# Mutating a nanobody against a bacterial DUF86 domain-containing protein

The target is a bacterial DUF86 domain-containing protein: MKDLLCEYYKNLVQSIQWLEKSFQRCQGIAPDSEENIEKLETFAARFSRSVDILINKFLRSLDLAELESVERRLDSVIRAEKRGFVENYEELIELKNLRNELAHEYLEELFLQKIALVEEYSKKLFQIVQRIDWYMKNSNFCE

The starting nanobody, numbered sequentially along its chain: QVQLQESGGGLVQAGGSLRLSCAASGNIRSVLGMGWYRQAPGKEREFVAAIGIFGGTFYADSVKGRFTISRDNAKNTVYLQMNSLKPEDTAVYYCASSDRGYWGQGTQVTVSS

All structures here are models, and all effects on binding are predictions that no experiment has tested.

1. The first trial applies G52I and D99E to the starting nanobody, which is the template until a variant improves on it. The modelled interaction gets weaker. In the template, CDR2 residue G52 grazes target E20, and CDR3 residue D99 rests against target K123. Glutamate keeps the negative charge, whereas isoleucine adds bulk that may crowd CDR2. The variant cannot be placed reliably on the target, so its new contacts are unknown.

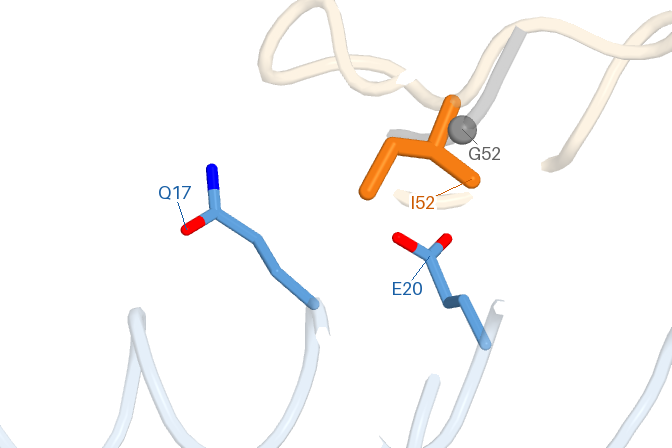
G52I overlaid on the template's pose near target Q17 and E20, with the old side chain gray, the new one orange and target residues blue. In every panel, a dashed line is a polar contact in that particular model; some don't hold up in repeat predictions, and the text doesn't count them.

2. L32R with R100E gives a large predicted loss. L32, in CDR1, lies against target F126 and Q127, while R100, in CDR3, hydrogen-bonds to target Q27. The variant's position is uncertain. Placing a charge beside an aromatic ring and replacing a hydrogen-bond donor with an acid could both be costly.

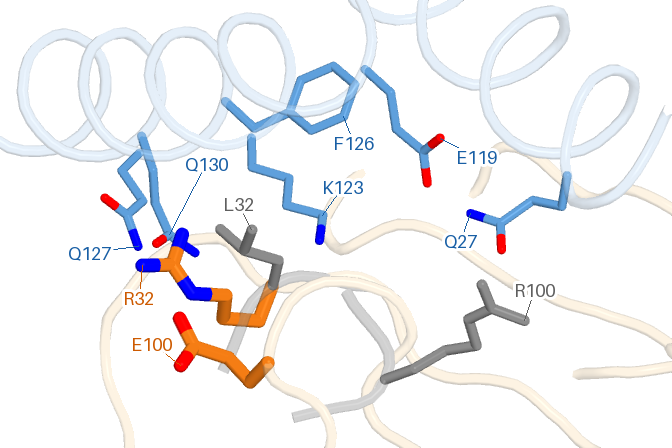
L32R and R100E overlaid on the template's pose, with target Q27, K123, F126 and Q127.

3. With R29I and F58Q, the modelled interaction weakens. CDR1 residue R29 ordinarily leans on target W134, and CDR2 residue F58 covers target E20 and K21. Both mutations remove a flat group able to lie across a neighbouring side chain. No dependable arrangement emerges to show which matters more.

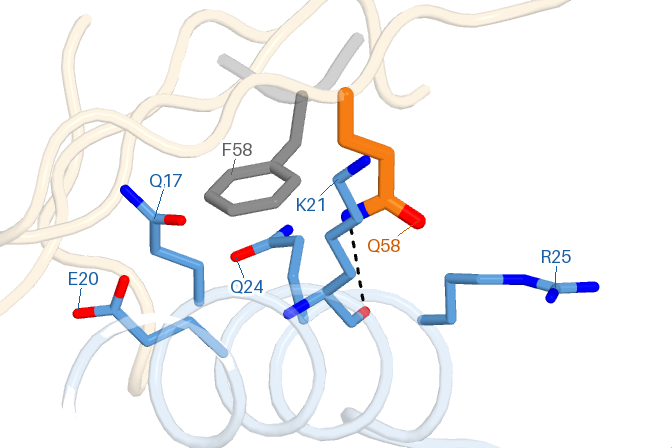
F58Q with target E20, K21, Q24 and R25.

4. Pairing R29I with F54S produces a large predicted loss. F54, in CDR2, nestles among target V13, I16, Q17, V129 and D133, and its backbone hydrogen-bonds to Q17. Serine is probably too small and polar for this partly hydrophobic patch. Although the variant has no reliable pose, R29I is shared with the milder loss in trial 3, which casts suspicion on F54S.

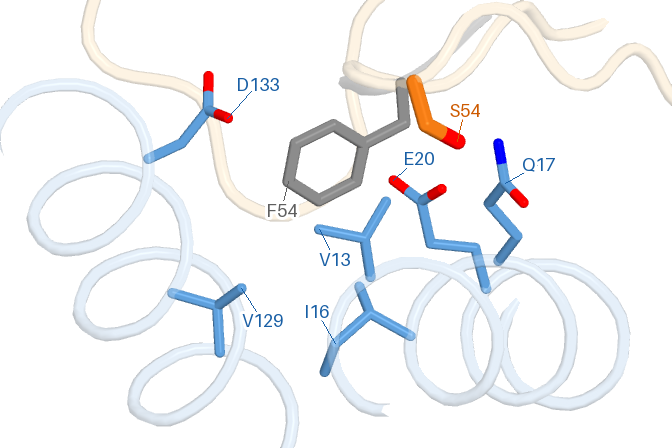
F54S overlaid on the template's pose, among target V13, I16, Q17, V129 and D133.

5. The modelled interaction becomes much weaker with R29P and D99L. These mutations replace the residues touching target W134 and K123, respectively, and the model no longer settles on a placement. Proline restricts the CDR1 backbone, while leucine removes a negative charge beside a target lysine. Either could contribute.

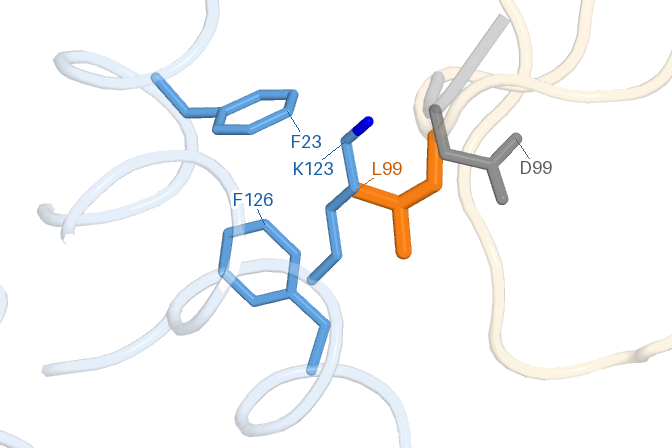
D99L overlaid on the template's pose, with target F23, K123 and F126.

6. L32K and F58Y together bring a large predicted loss. As in trial 2, a positive charge replaces the leucine beside target F126, and the complex is poorly defined. The repetition suggests that this spot prefers a nonpolar partner. Tyrosine adds only a hydroxyl to the ring near target E20 and K21, but its effect cannot be separated out.

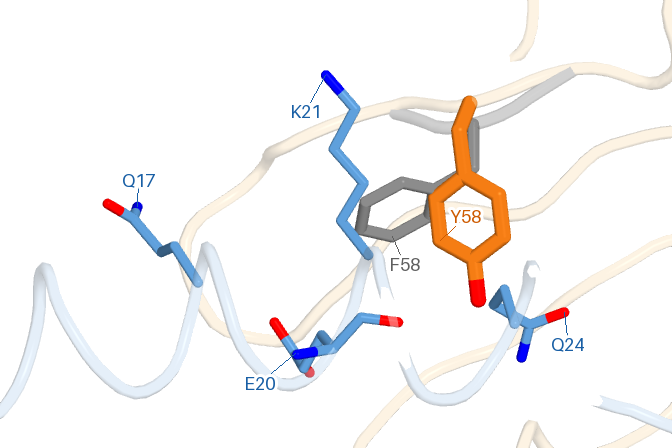
F58Y overlaid on the template's pose, with target Q17, E20, K21 and Q24.

7. I53G, made alone, weakens the modelled interaction. I53, in CDR2, touches target F126 and hydrogen-bonds through its backbone to target E20. Glycine could still form that bond in principle, but it removes the hydrophobic side chain and loosens the loop. Those are plausible causes, though the variant's contacts remain unresolved.

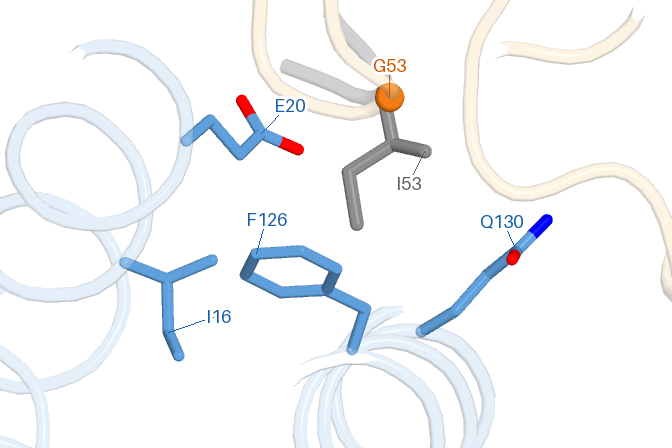
I53G with target I16, E20, F126 and Q130.

8. A large predicted loss follows V31L and F54E. V31, in CDR1, only brushes target Q130, whereas F54 is closely surrounded by the target. Glutamate would put a charge near target I16 and V129 and face another acid in target D133. That mismatch seems the likelier problem, although there is no trustworthy pose to confirm it.

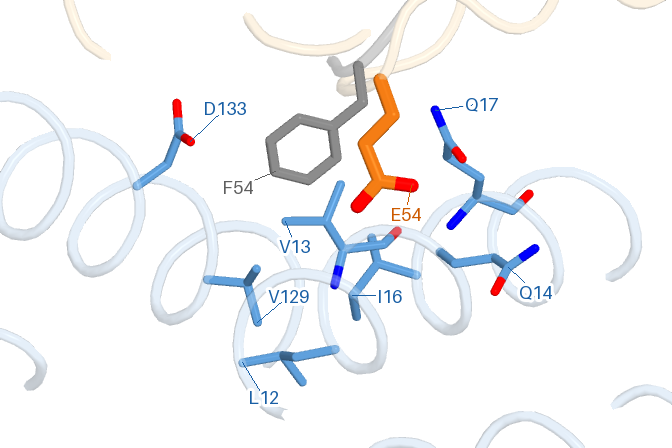
F54E overlaid on the template's pose, among target V13, I16, Q17, V129 and D133.

9. Combining G52Y with D99N makes the modelled interaction weaker. As in trial 1, a bulky residue replaces the glycine next to target E20, and the placement becomes uncertain. Position 52 may have little room. However, both trials also alter D99, and asparagine here removes the charge facing target K123.

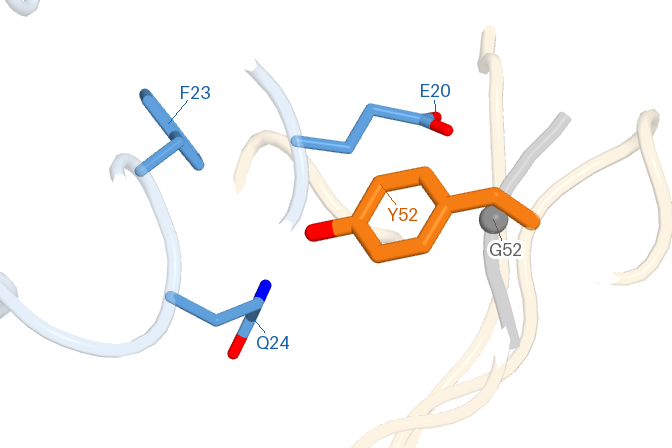
G52Y overlaid on the template's pose, with target E20, F23 and Q24.

10. A50K plus S98Y yields a predicted loss. A50, in CDR2, sits against target Q24, and S98, in CDR3, lightly touches target F23, Q24 and Q27. Two large side chains may overfill the space around Q24, though the model cannot position this variant with confidence.

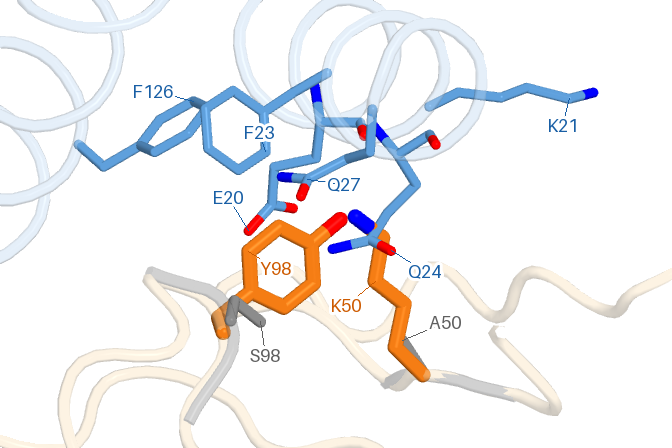
A50K and S98Y overlaid on the template's pose, with target F23, Q24 and Q27.

11. The single mutation S30D gives a predicted gain. Neither serine nor aspartate at this CDR1 position keeps a steady contact with the target, but neighbouring R29 acquires a backbone hydrogen bond to target Q130. The benefit may therefore be indirect, perhaps through the shape of the loop. S30D joins the template.

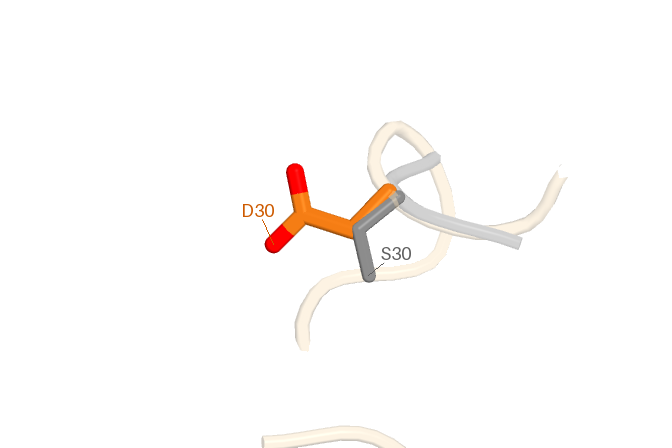
S30D, with no target residue close enough to be drawn.

12. With L32F and F58G, the modelled interaction gets stronger. F32 lies against target K123 and F126, where leucine met F126 and Q127. G58 gives up the contacts with target E20 and K21 and merely skims Q24. Meanwhile A50 settles against target Q24, and F54 gains side-chain contact and a backbone hydrogen bond with target E20. The bond from R29 to target Q130 disappears, as do the contacts of I53 with target F126 and of F54 with target V13. An added ring at 32 and less bulk at 58 may let the nanobody reseat itself. Both mutations are carried forward.

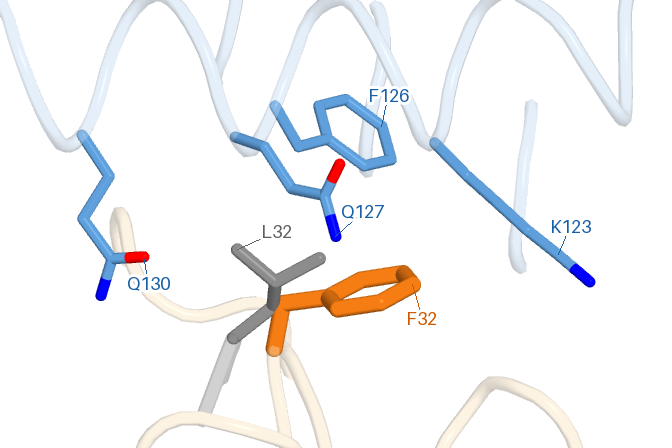
L32F with target K123, F126, Q127 and Q130.

13. G56I with S98T makes the modelled interaction much weaker. In the template, the backbone of CDR2 residue G56 hydrogen-bonds to target E20, and S98 lies at the edge of target F23, Q24 and Q27. Both replacements branch close to the backbone and limit its shapes. The loop around E20 may need glycine's freedom, but the variant's pose is too uncertain to tell.

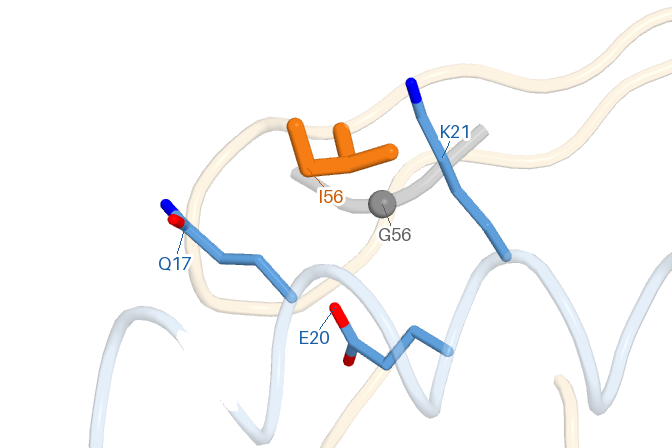
G56I with target Q17, E20 and K21.

14. G58I and G101K deliver a predicted gain. Where glycine only skimmed target Q24, I58 fits against Q24 and R25, whose side chains offer nonpolar stretches below their polar tips. Framework residue Y37 gains a hydrogen bond to target Q24, S98 and D99 meet target F23, and binder D61 loses its close approach to the like-charged target E35. CDR3 position 101 has no steady target contact before or after, so the contacts point to I58 without excluding a role for K101. Both enter the template.

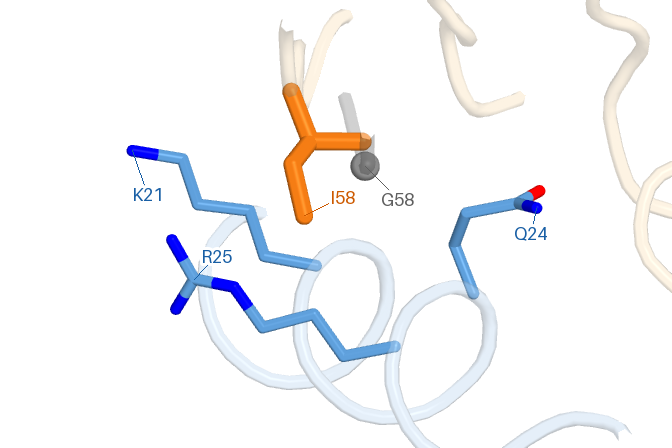
G58I with target K21, Q24 and R25.

15. F32L and I58F restore two starting residues, and the result is a large predicted loss. L32 keeps target F126 and Q127 but loses K123. F58 covers target E20, K21 and Q24 and leaves R25. CDR1 picks up backbone hydrogen bonds to target Q130 and contact with W134, but Y37 and A50 let go of target Q24, and F54 loses its backbone bond to target E20. This suggests that the hold on Q24 and E20 matters more than the extra CDR1 contacts.

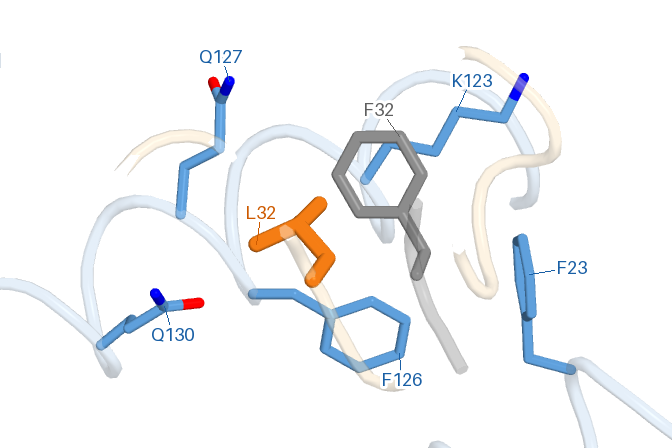
F32L with target F23, K123, F126, Q127 and Q130.

16. The modelled interaction strengthens with I58V and S98N. V58 retains target Q24 and R25 and also meets K21, so the shorter branched side chain may fit more snugly. N98 stays against target F23 but lacks the hydrogen bond that serine made to Q24 in the template. The contacts show no clear benefit from asparagine, and neither mutation is tested alone. The template takes both.

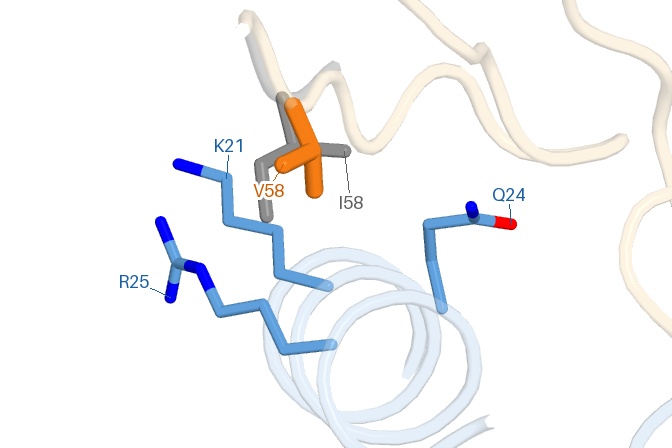
I58V with target K21, Q24 and R25.

17. G56E together with V58A causes a large predicted loss. E56 touches target Q17 and forms a salt bridge with K21, but glycine's backbone bond to target E20 is gone. A58 keeps none of valine's contacts. I53 and F54 pick up contacts with target F126, V13 and D133, while framework F47 and A50 leave target Q24, and F54 loses its backbone bond to target Q17. The new salt bridge apparently cannot make up for the altered fit.

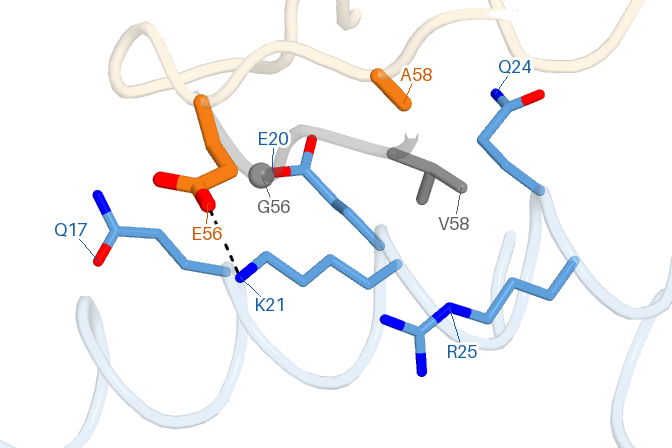
G56E and V58A with target Q17, E20, K21, Q24 and R25.

The best design is the template from trial 16, carrying S30D, L32F, F58V, S98N and G101K. It has a confidently modelled interface and a large predicted gain over the start.

Its sequence is: QVQLQESGGGLVQAGGSLRLSCAASGNIRDVFGMGWYRQAPGKEREFVAAIGIFGGTVYADSVKGRFTISRDNAKNTVYLQMNSLKPEDTAVYYCASNDRKYWGQGTQVTVSS

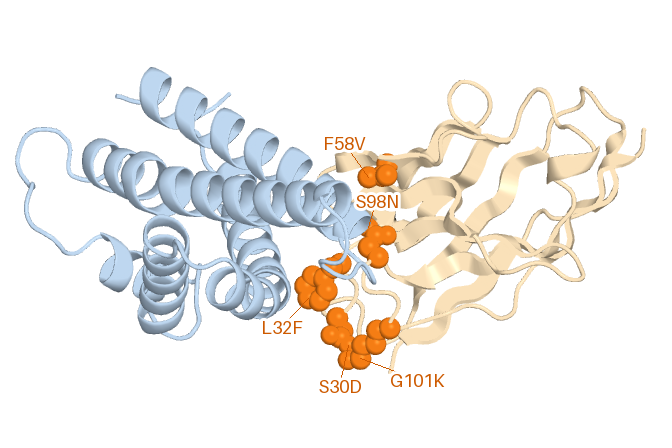
The final complex, with the target pale blue, the binder pale orange and the side chains that differ from the start as orange spheres.

The predictions favor a binder that grips the target's helical face around E20 and Q24. CDR2 residues 53 to 56 hydrogen-bond to target E20 through their backbones, with hydrophobic I53 against target Q130 and aromatic F54 against target I16 and V129. Target Q24 takes a hydrogen bond from Y37 and nonpolar contacts from F47, A50 and V58. Position 58 does best with a compact, branched, nonpolar side chain that also reaches target K21 and R25.

Beside this core, the models favor an aromatic ring at binder position 32 against target F126, acidic D99 paired with target K123, small polar N98 against target F23, and R100 against target Q27. Aspartate is favored over serine at binder position 30, apparently without touching the target.

The predictions argue against stripping the side chain from binder position 53. They also discourage a positive charge at 32, small polar or acidic residues at 54, bulk at 50 or 52, and replacing glycine at 56. These latter cautions come from paired mutations and are therefore less certain.